# Swapping side chains in an antibody Fv against a helix-turn-helix regulator

The starting design was an antibody Fv set against the helices and connecting loops of a helix-turn-helix transcriptional regulator from Glutamicibacter. All structures and binding outcomes here came from computation, not measurement.

Target: MDVDNPITQSIAAQLRARMAEKKIAVKELAEDTGIKLVSLSRYINGKRDIPASTFAIICGSLGLDGGKVLNEALKEFTG

Starting design: VH: EVQLVESGGGLVQPGGSLRLSCAASGFTISDYVMDWVRQAPGKGLEWVADVDLSEDYTIYNQRFKGRFTLSVDRSKNTLYLQMNSLRAEDTAVYYCAREAEDEGYFLYWGQGTLVTVSS VL: DIQMTQSPSSLSASVGDRVTITCKASQDVNDEVAWYQQKPGKAPKLLIYSASSLQTGVPSRFSGSGSGTDFTLTISSLQPEDFATYYCQQGLFTATTFGQGTKVEIK

Predicted structure:
Amino acid sequence: MDVDNPITQSIAAQLRARMAEKKIAVKELAEDTGIKLVSLSRYINGKRDIPASTFAIICGSLGLDGGKVLNEALKEFTG
Amino acid sequence: EVQLVESGGGLVQPGGSLRLSCAASGFTISDYVMDWVRQAPGKGLEWVADVDLSEDYTIYNQRFKGRFTLSVDRSKNTLYLQMNSLRAEDTAVYYCAREAEDEGYFLYWGQGTLVTVSS
Amino acid sequence: DIQMTQSPSSLSASVGDRVTITCKASQDVNDEVAWYQQKPGKAPKLLIYSASSLQTGVPSRFSGSGSGTDFTLTISSLQPEDFATYYCQQGLFTATTFGQGTKVEIK
């Protein structure tokens, strides 16, 4: 079941977009990060919130600035 | 009814080889992640390797670097563990296990097959 | 590899006692922890998955809690059939790792 949280869904979408841009398969991400494929699949598909340390590992593998990913996700909240 | 039956264990000398089999029934082996987990006598559980056939993805515990190889015969619905260059510390009960759908935990286990590596 | 450290290594308790076993992960594993029961000569049996979810057919006296690095298995009222060794397991990182086990003996 997908998490009903727009921040979580934005983070997942950005990770998938980067993977598509760099043509990185989930199993390549799993090999590079040491995270099990089934767990990565859940995270990149927005089925669970990503722990901060895991998020940093994934971003490092994908060459993403985690702060920019979070800032983009926070656009779901406008004050 | 899901069943996993391991076989092929026995006594082998150090440096020898052995192939373990895990015959699966009640499900199609290529639909799930399948694992080998071992347990030395009186000791805890140690993960050996897994395969996700749907993703063509096999992972080995690096402690066994190149000595152990997974393979699958889809027509027999059977998982194999080829063990080479066996050492005394490889003495253990070897379990075949099926992971739960979309989760990384071991829902079904076989009865185990004993491998004894001794002179 | 992620170390899973169980406490205690063994314990003796009476029927009806509340038993608590802890498991500490060397880094954040979210809720990706399972607990297994193993009786002598048998394969392990899944009790708890996703840290706190009770597997079908497991008695409700078993419960799990925790997230991140600290996890607990609780048996609310120990029964004679609960004599076994219990293992925690993290499922987030490869290699999948287990705690060293906790042997529960019934007095």

Binder residues carry HC (heavy chain) or LC (light chain) and are numbered sequentially along each chain. Unprefixed residues belong to the target.

CDR-L3 ran along the target's G34 to K36 loop, hydrogen bonding backbone to backbone, while CDR-H2 rested on K27, A30 and L37. Acidic side chains from CDR-H3 and CDR-L1 met K36, R42 and R48. Each step began from the best design so far, the reference, which changed only when a variant beat it.

## 1. HC Y57→L, LC G91→R and LC L92→R

HC Y57 lay against K27, A30 and L37. The backbones of LC G91 and LC L92 bonded to S39 and K36 respectively, and the leucine touched Y43. In this variant, predicted recognition of the target was far poorer than in the reference.

HC L57 still reached K27 and L37, but both backbone bonds disappeared. LC R92 found S53, while LC R91 sat beside K36, where like charges probably repelled.

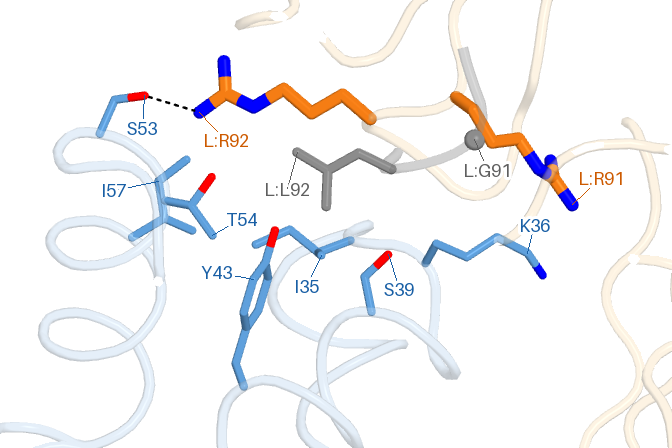
LC G91→R and LC L92→R near K36, S39 and Y43, with old side chains gray, new ones orange and target residues blue. Dashes in these pictures mark polar contacts in a single prediction; the text counts only contacts that most of the models share.

## 2. HC D50→E and LC N30→V

HC D50 only grazed K36, while LC N30 hydrogen bonded to Y43 and leaned on P51. For this pair, the computed affinity held about steady.

The longer HC E50 formed a salt bridge with K36, and LC V30 kept P51 but lost the Y43 bond. Gain and loss may have cancelled, or both may have been small.

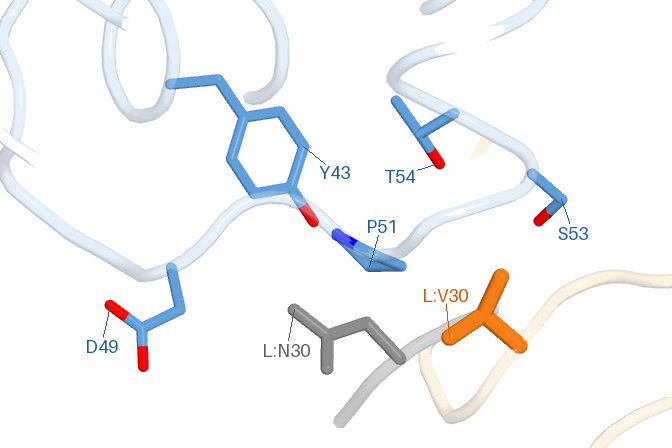
LC N30→V beside Y43, D49 and P51.

## 3. HC D102→W and HC E103→I

HC D102 made a backbone hydrogen bond to R42, and HC E103 paired with R42 and R48. This variant was predicted to be a much weaker binder than the reference.

HC W102 kept the backbone bond and spread over S41, R42, N45 and K47, while HC I103 touched only M1. Hydrophobic bulk was apparently a poor substitute for negative charge on this basic patch.

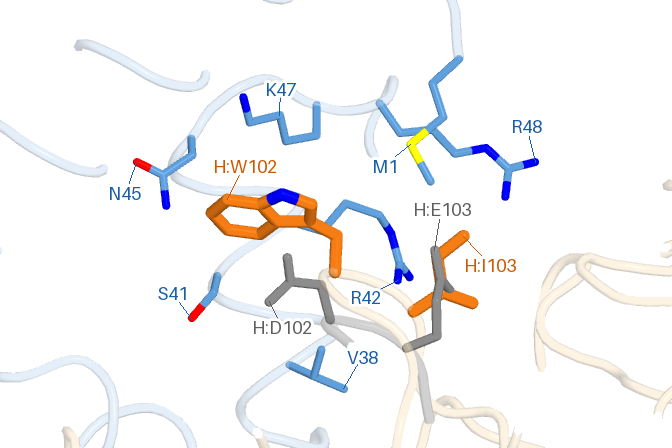
HC D102→W and HC E103→I with M1, R42, K47 and R48.

## 4. HC G104→R

HC G104 sat at the edge of contact with K36, V38 and R42. With arginine there, the modelled interaction lost a great deal of strength against the reference.

No reliable complex emerged to inspect. A long cation would plausibly be both crowded and repelled so near K36 and R42.

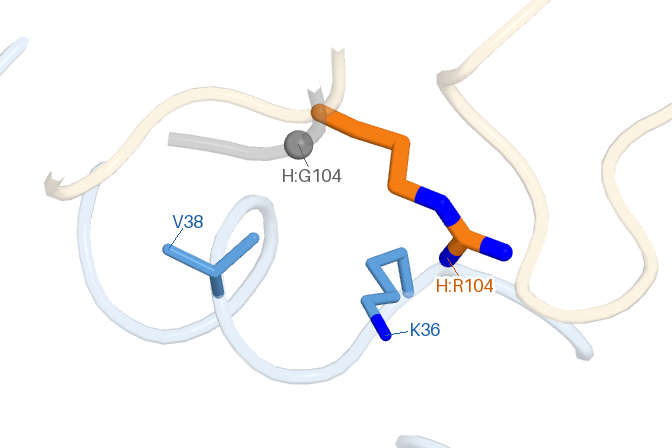
HC G104→R next to K36 and V38.

## 5. HC Y57→R, LC F93→V and LC T96→G

HC Y57 covered K27, A30 and L37, LC F93 rested on I35 and I57, and LC T96 hydrogen bonded to K36. Predicted recognition in the triple variant fell far below that of the reference.

The Fv could not be placed with confidence. Stripping aromatic rings from hydrophobic patches was a likely cause, though no single swap could be blamed.

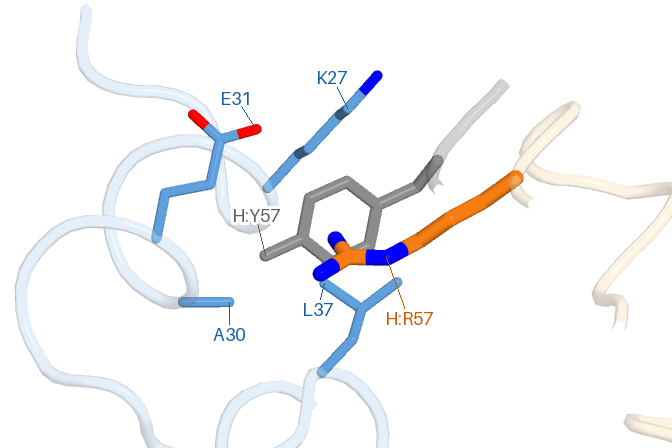
HC Y57→R among K27, A30, E31 and L37.

## 6. LC D31→G

LC D31 formed a salt bridge with R48. For the glycine variant, the predicted affinity declined sharply.

The binding mode became uncertain. This lone swap suggested that the charge pair mattered, although glycine may also have loosened CDR-L1.

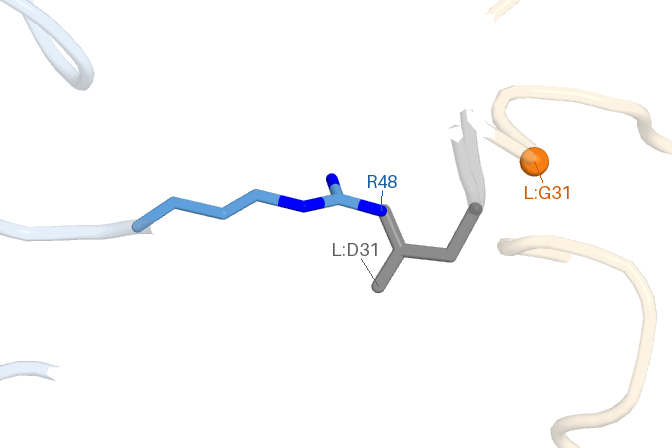
LC D31→G opposite R48.

## 7. LC N30→T

LC N30 bonded to Y43 and touched P51. The threonine variant was essentially no different from the reference in computed binding.

LC T30 kept P51 without the Y43 bond, while LC D28 gained a bond to S53 and HC D102 a salt bridge with K47. As with valine, a small branched residue seemed to be tolerated.

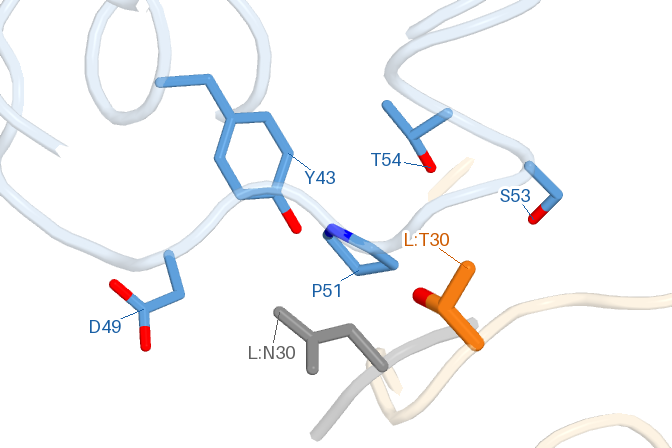
LC N30→T near Y43, P51 and S53.

## 8. LC F93→T

The ring of LC F93 lay on I35 and I57. The interaction made by the threonine variant was predicted to lose much of the reference's strength.

No trustworthy pose remained. Threonine was probably too small and polar to cover that hydrophobic surface.

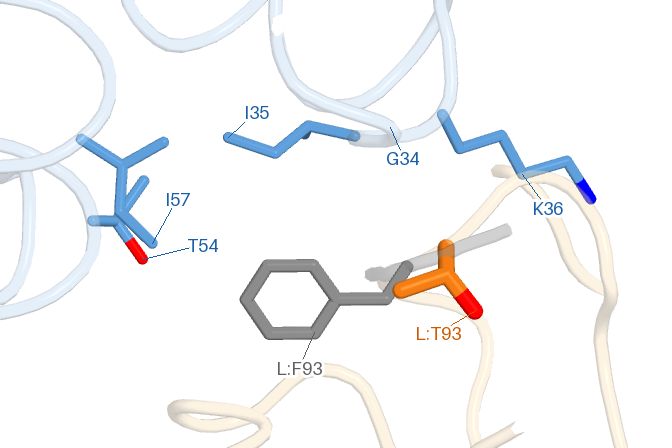
LC F93→T with I35, I57 and their neighbors.

## 9. HC D102→G and LC Q27→L

HC D102 had its backbone bond to R42, whereas LC Q27 made no lasting contact. In this variant, modelled recognition was poorer than in the reference.

HC G102 kept the bond and LC L27 merely brushed S53, but the bonds from LC N30 to Y43 and LC G91 to S39 vanished. A more flexible, less acidic CDR-H3 might have been responsible, but the contacts did not settle it.

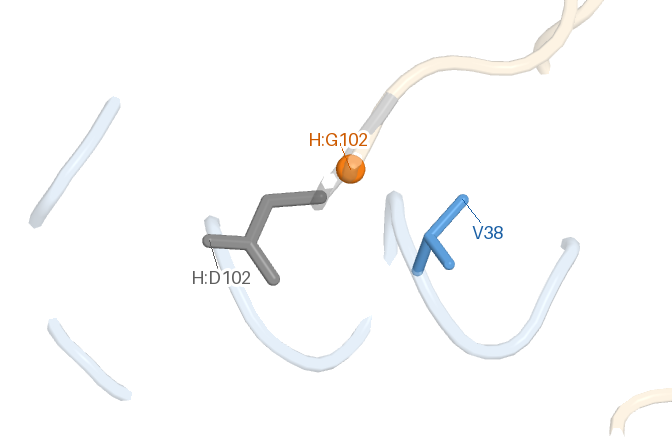
HC D102→G near V38.

## 10. HC Y57→F and LC T94→Q

HC Y57 sat on K27, A30 and L37, and LC T94 held G34 backbone to backbone. For this pair the predicted affinity improved, and both swaps entered the reference.

HC F57 kept the ring's contacts and added E31. LC Q94 retained the G34 bond, lay along G34 to K36 and hydrogen bonded to the backbones of A30 and I35, though LC T96 released K36. Glutamine's longer reach offered an attractive explanation, but neither swap was tested alone.

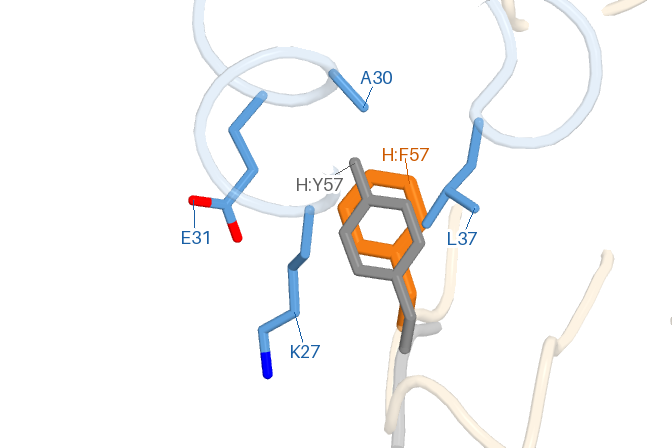
HC Y57→F against K27, A30, E31 and L37.

## 11. LC L92→D

LC L92 shared a backbone bond with K36 and leaned on Y43. The aspartate variant was predicted to be a stronger binder than the reference, and replaced it.

LC D92 preserved those contacts and added hydrogen bonds to S39 and Y43. LC E32 gave up S39, and HC D50 paired with K36. A carboxylate probably suited these hydroxyl groups better than leucine had.

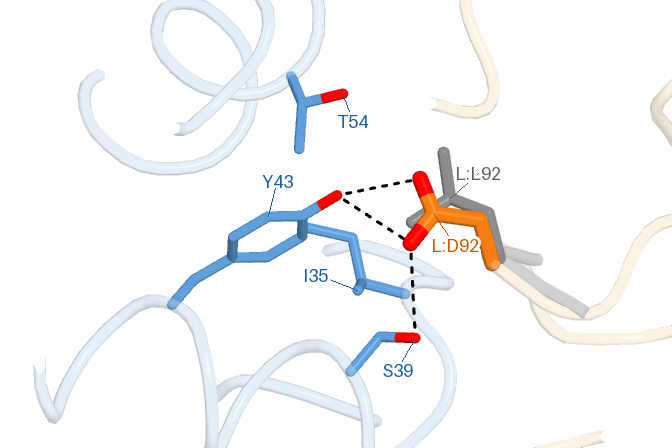
LC L92→D beside S39 and Y43.

## 12. HC F57→H and LC F93→E

HC F57 contacted K27, A30, E31 and L37, and LC F93 now rested on I35. The computed interaction weakened greatly against the reference.

There was no dependable pose to read. Both swaps put polar groups at hydrophobic contacts, and step 8 made the loss of LC F93 a reasonable suspect.

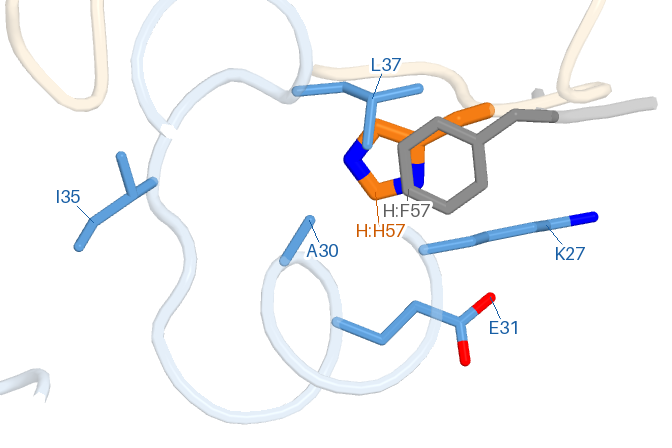
HC F57→H with K27, A30, E31 and L37.

## 13. HC V33→T, HC E99→H and HC G104→N

HC V33 had no stable contact, HC E99 formed a salt bridge with K36, and HC G104 skimmed K36 and V38. Predicted recognition improved over the reference, and all three swaps were carried forward.

Neither HC T33 nor HC H99 engaged the target steadily. HC N104 lay against K36 and hydrogen bonded to S39, and LC T96 regained its K36 bond. A modest neutral amide may have fitted where arginine had not, although its contribution was not isolated.

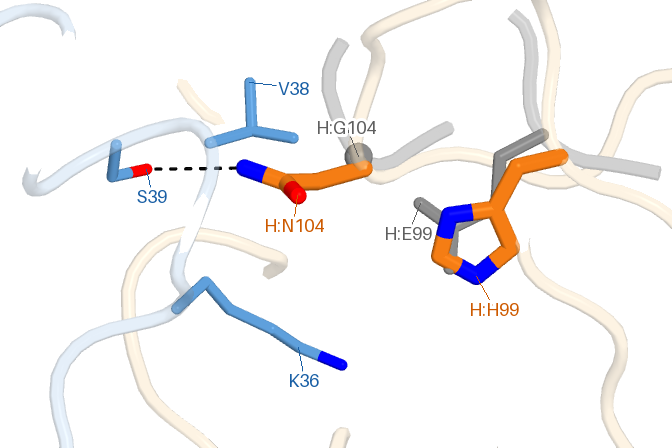
HC G104→N and HC E99→H around K36, V38 and S39.

## 14. HC D56→E and LC N30→Y

HC D56 hardly reached K27. LC N30 bonded to Y43 and the D49 backbone and touched P51. For this variant, the modelled affinity declined.

HC E56 made a backbone bond to K27, while LC Y30 lay on R48 and P51 without the asparagine's hydrogen bonds. R48 switched its salt bridge from LC D31 to LC D92, so the bulky ring may have disturbed this polar network.

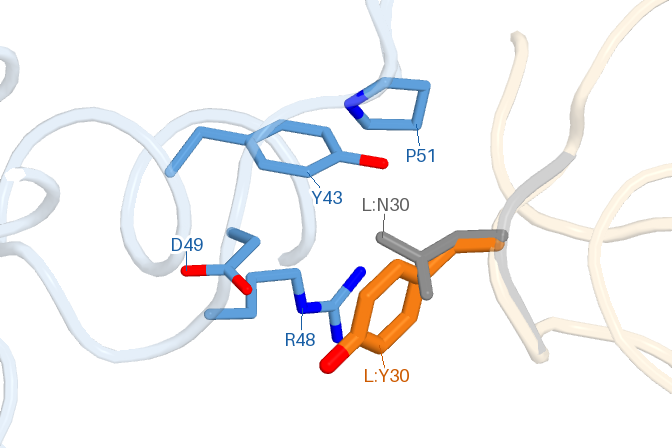
LC N30→Y among Y43, R48, D49 and P51.

## 15. LC D92→L

LC D92 bonded to S39, Y43 and the K36 backbone. With leucine restored, the Fv was predicted to be a far weaker binder than the reference.

Only the backbone bond survived there, and LC N30 also lost its bonds to Y43 and D49. The aspartate thus seemed to support its neighbors' contacts as well as its own.

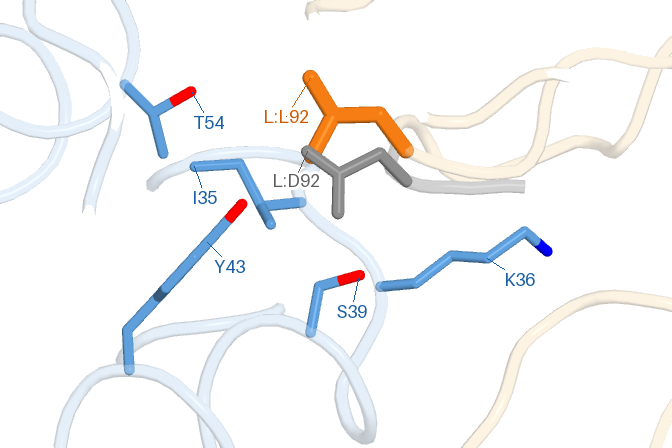
LC D92→L near K36, S39 and Y43.

## 16. LC N30→L and LC F93→A

LC N30 engaged Y43, D49 and P51, and LC F93 covered I35. The predicted interaction lost much of its strength against the reference.

LC L30 kept only P51. LC A93 made a backbone bond to K36 but no longer touched I35, and HC D50 lost its salt bridge. Since small replacements for LC N30 had been tolerated earlier, the missing ring was the likelier cause.

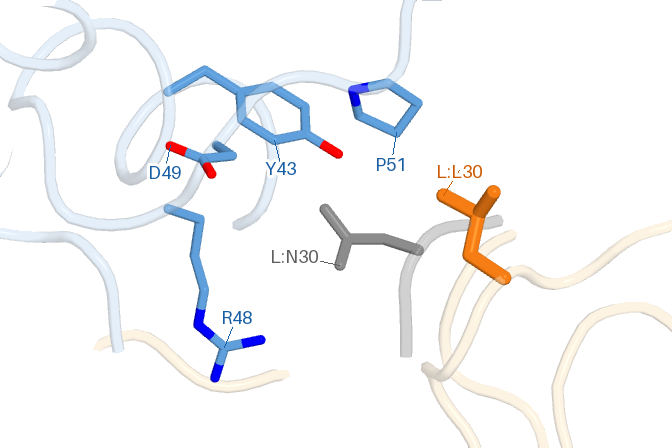
LC N30→L beside Y43, D49 and P51.

## 17. HC D50→K and LC D92→F

HC D50 paired with K36, and LC D92 bonded to K36, S39 and Y43. In this variant, computed recognition was much poorer than in the reference.

No convincing complex formed. Lysine presumably repelled K36, and phenylalanine could not replace the carboxylate's hydrogen bonds.

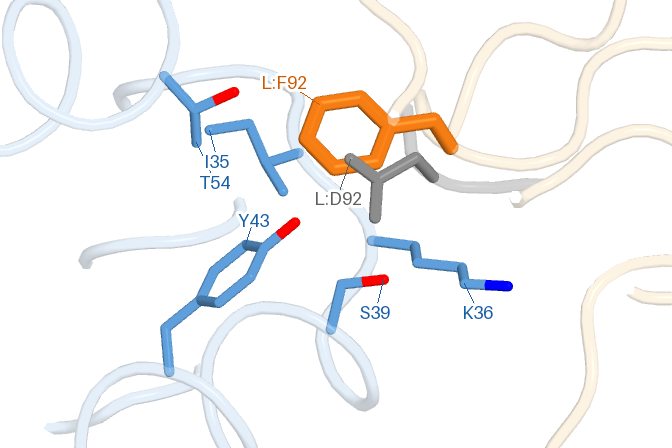
LC D92→F with K36, S39 and Y43.

## 18. HC D56→N

HC D56 made only glancing contact with K27. For the asparagine variant, the predicted affinity held roughly steady, and the reference stood.

HC N56 was just as marginal, suggesting that this charge mattered little.

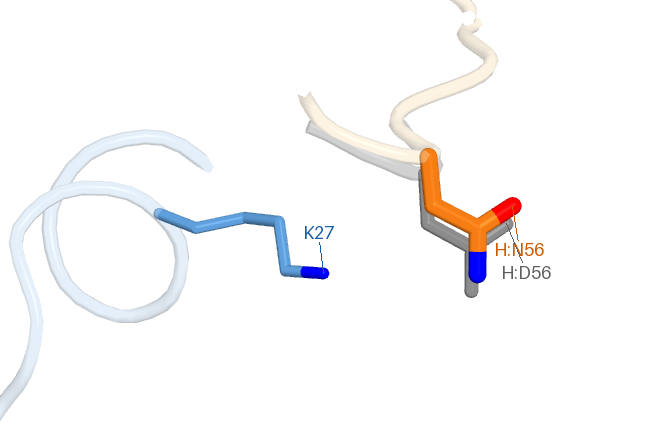
HC D56→N next to K27.

## The final design

The best design came from step 13 and was predicted to bind far better than the start, with a confidently modelled interface. It carried HC V33→T, HC Y57→F, HC E99→H, HC G104→N, LC L92→D and LC T94→Q.

Final design: VH: EVQLVESGGGLVQPGGSLRLSCAASGFTISDYTMDWVRQAPGKGLEWVADVDLSEDFTIYNQRFKGRFTLSVDRSKNTLYLQMNSLRAEDTAVYYCARHAEDENYFLYWGQGTLVTVSS VL: DIQMTQSPSSLSASVGDRVTITCKASQDVNDEVAWYQQKPGKAPKLLIYSASSLQTGVPSRFSGSGSGTDFTLTISSLQPEDFATYYCQQGDFQATTFGQGTKVEIK

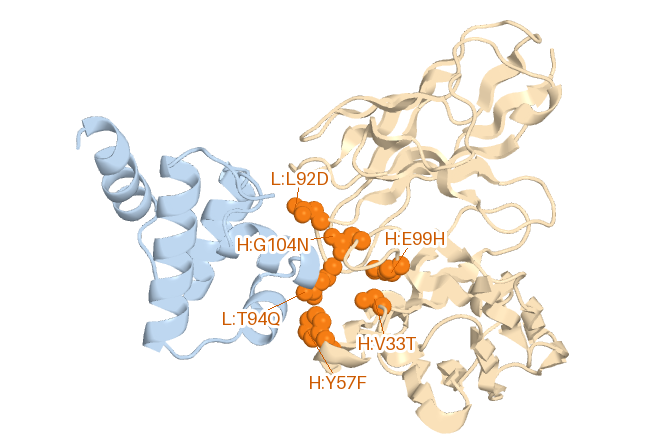
The whole final complex, with the target pale blue, the binder pale orange and side chains that differ from the start as orange spheres.

## What this target wants

The predictions favored a CDR-L3 bonded along the G34 to K36 backbone, with an aspartate at LC 92 for S39 and Y43 and a phenylalanine at LC 93 over I35. Single swaps supported both, as well as an acid at LC 31 facing R48. Alongside it, LC E32 and HC E103 supplied negative charge around R42.

Grouped swaps favored a glutamine at LC 94 reaching the target backbone, a phenylalanine at HC 57 over A30 and L37, and an asparagine at HC 104 beside S39. In that arrangement, HC D50 and LC T96 held K36. LC 30 tolerated small side chains, and HC 56 did not need its charge.

The predictions argued against positive charge near K36, hydrophobic replacements for the acids facing R42, R48 or Y43, and small or polar substitutes for LC F93.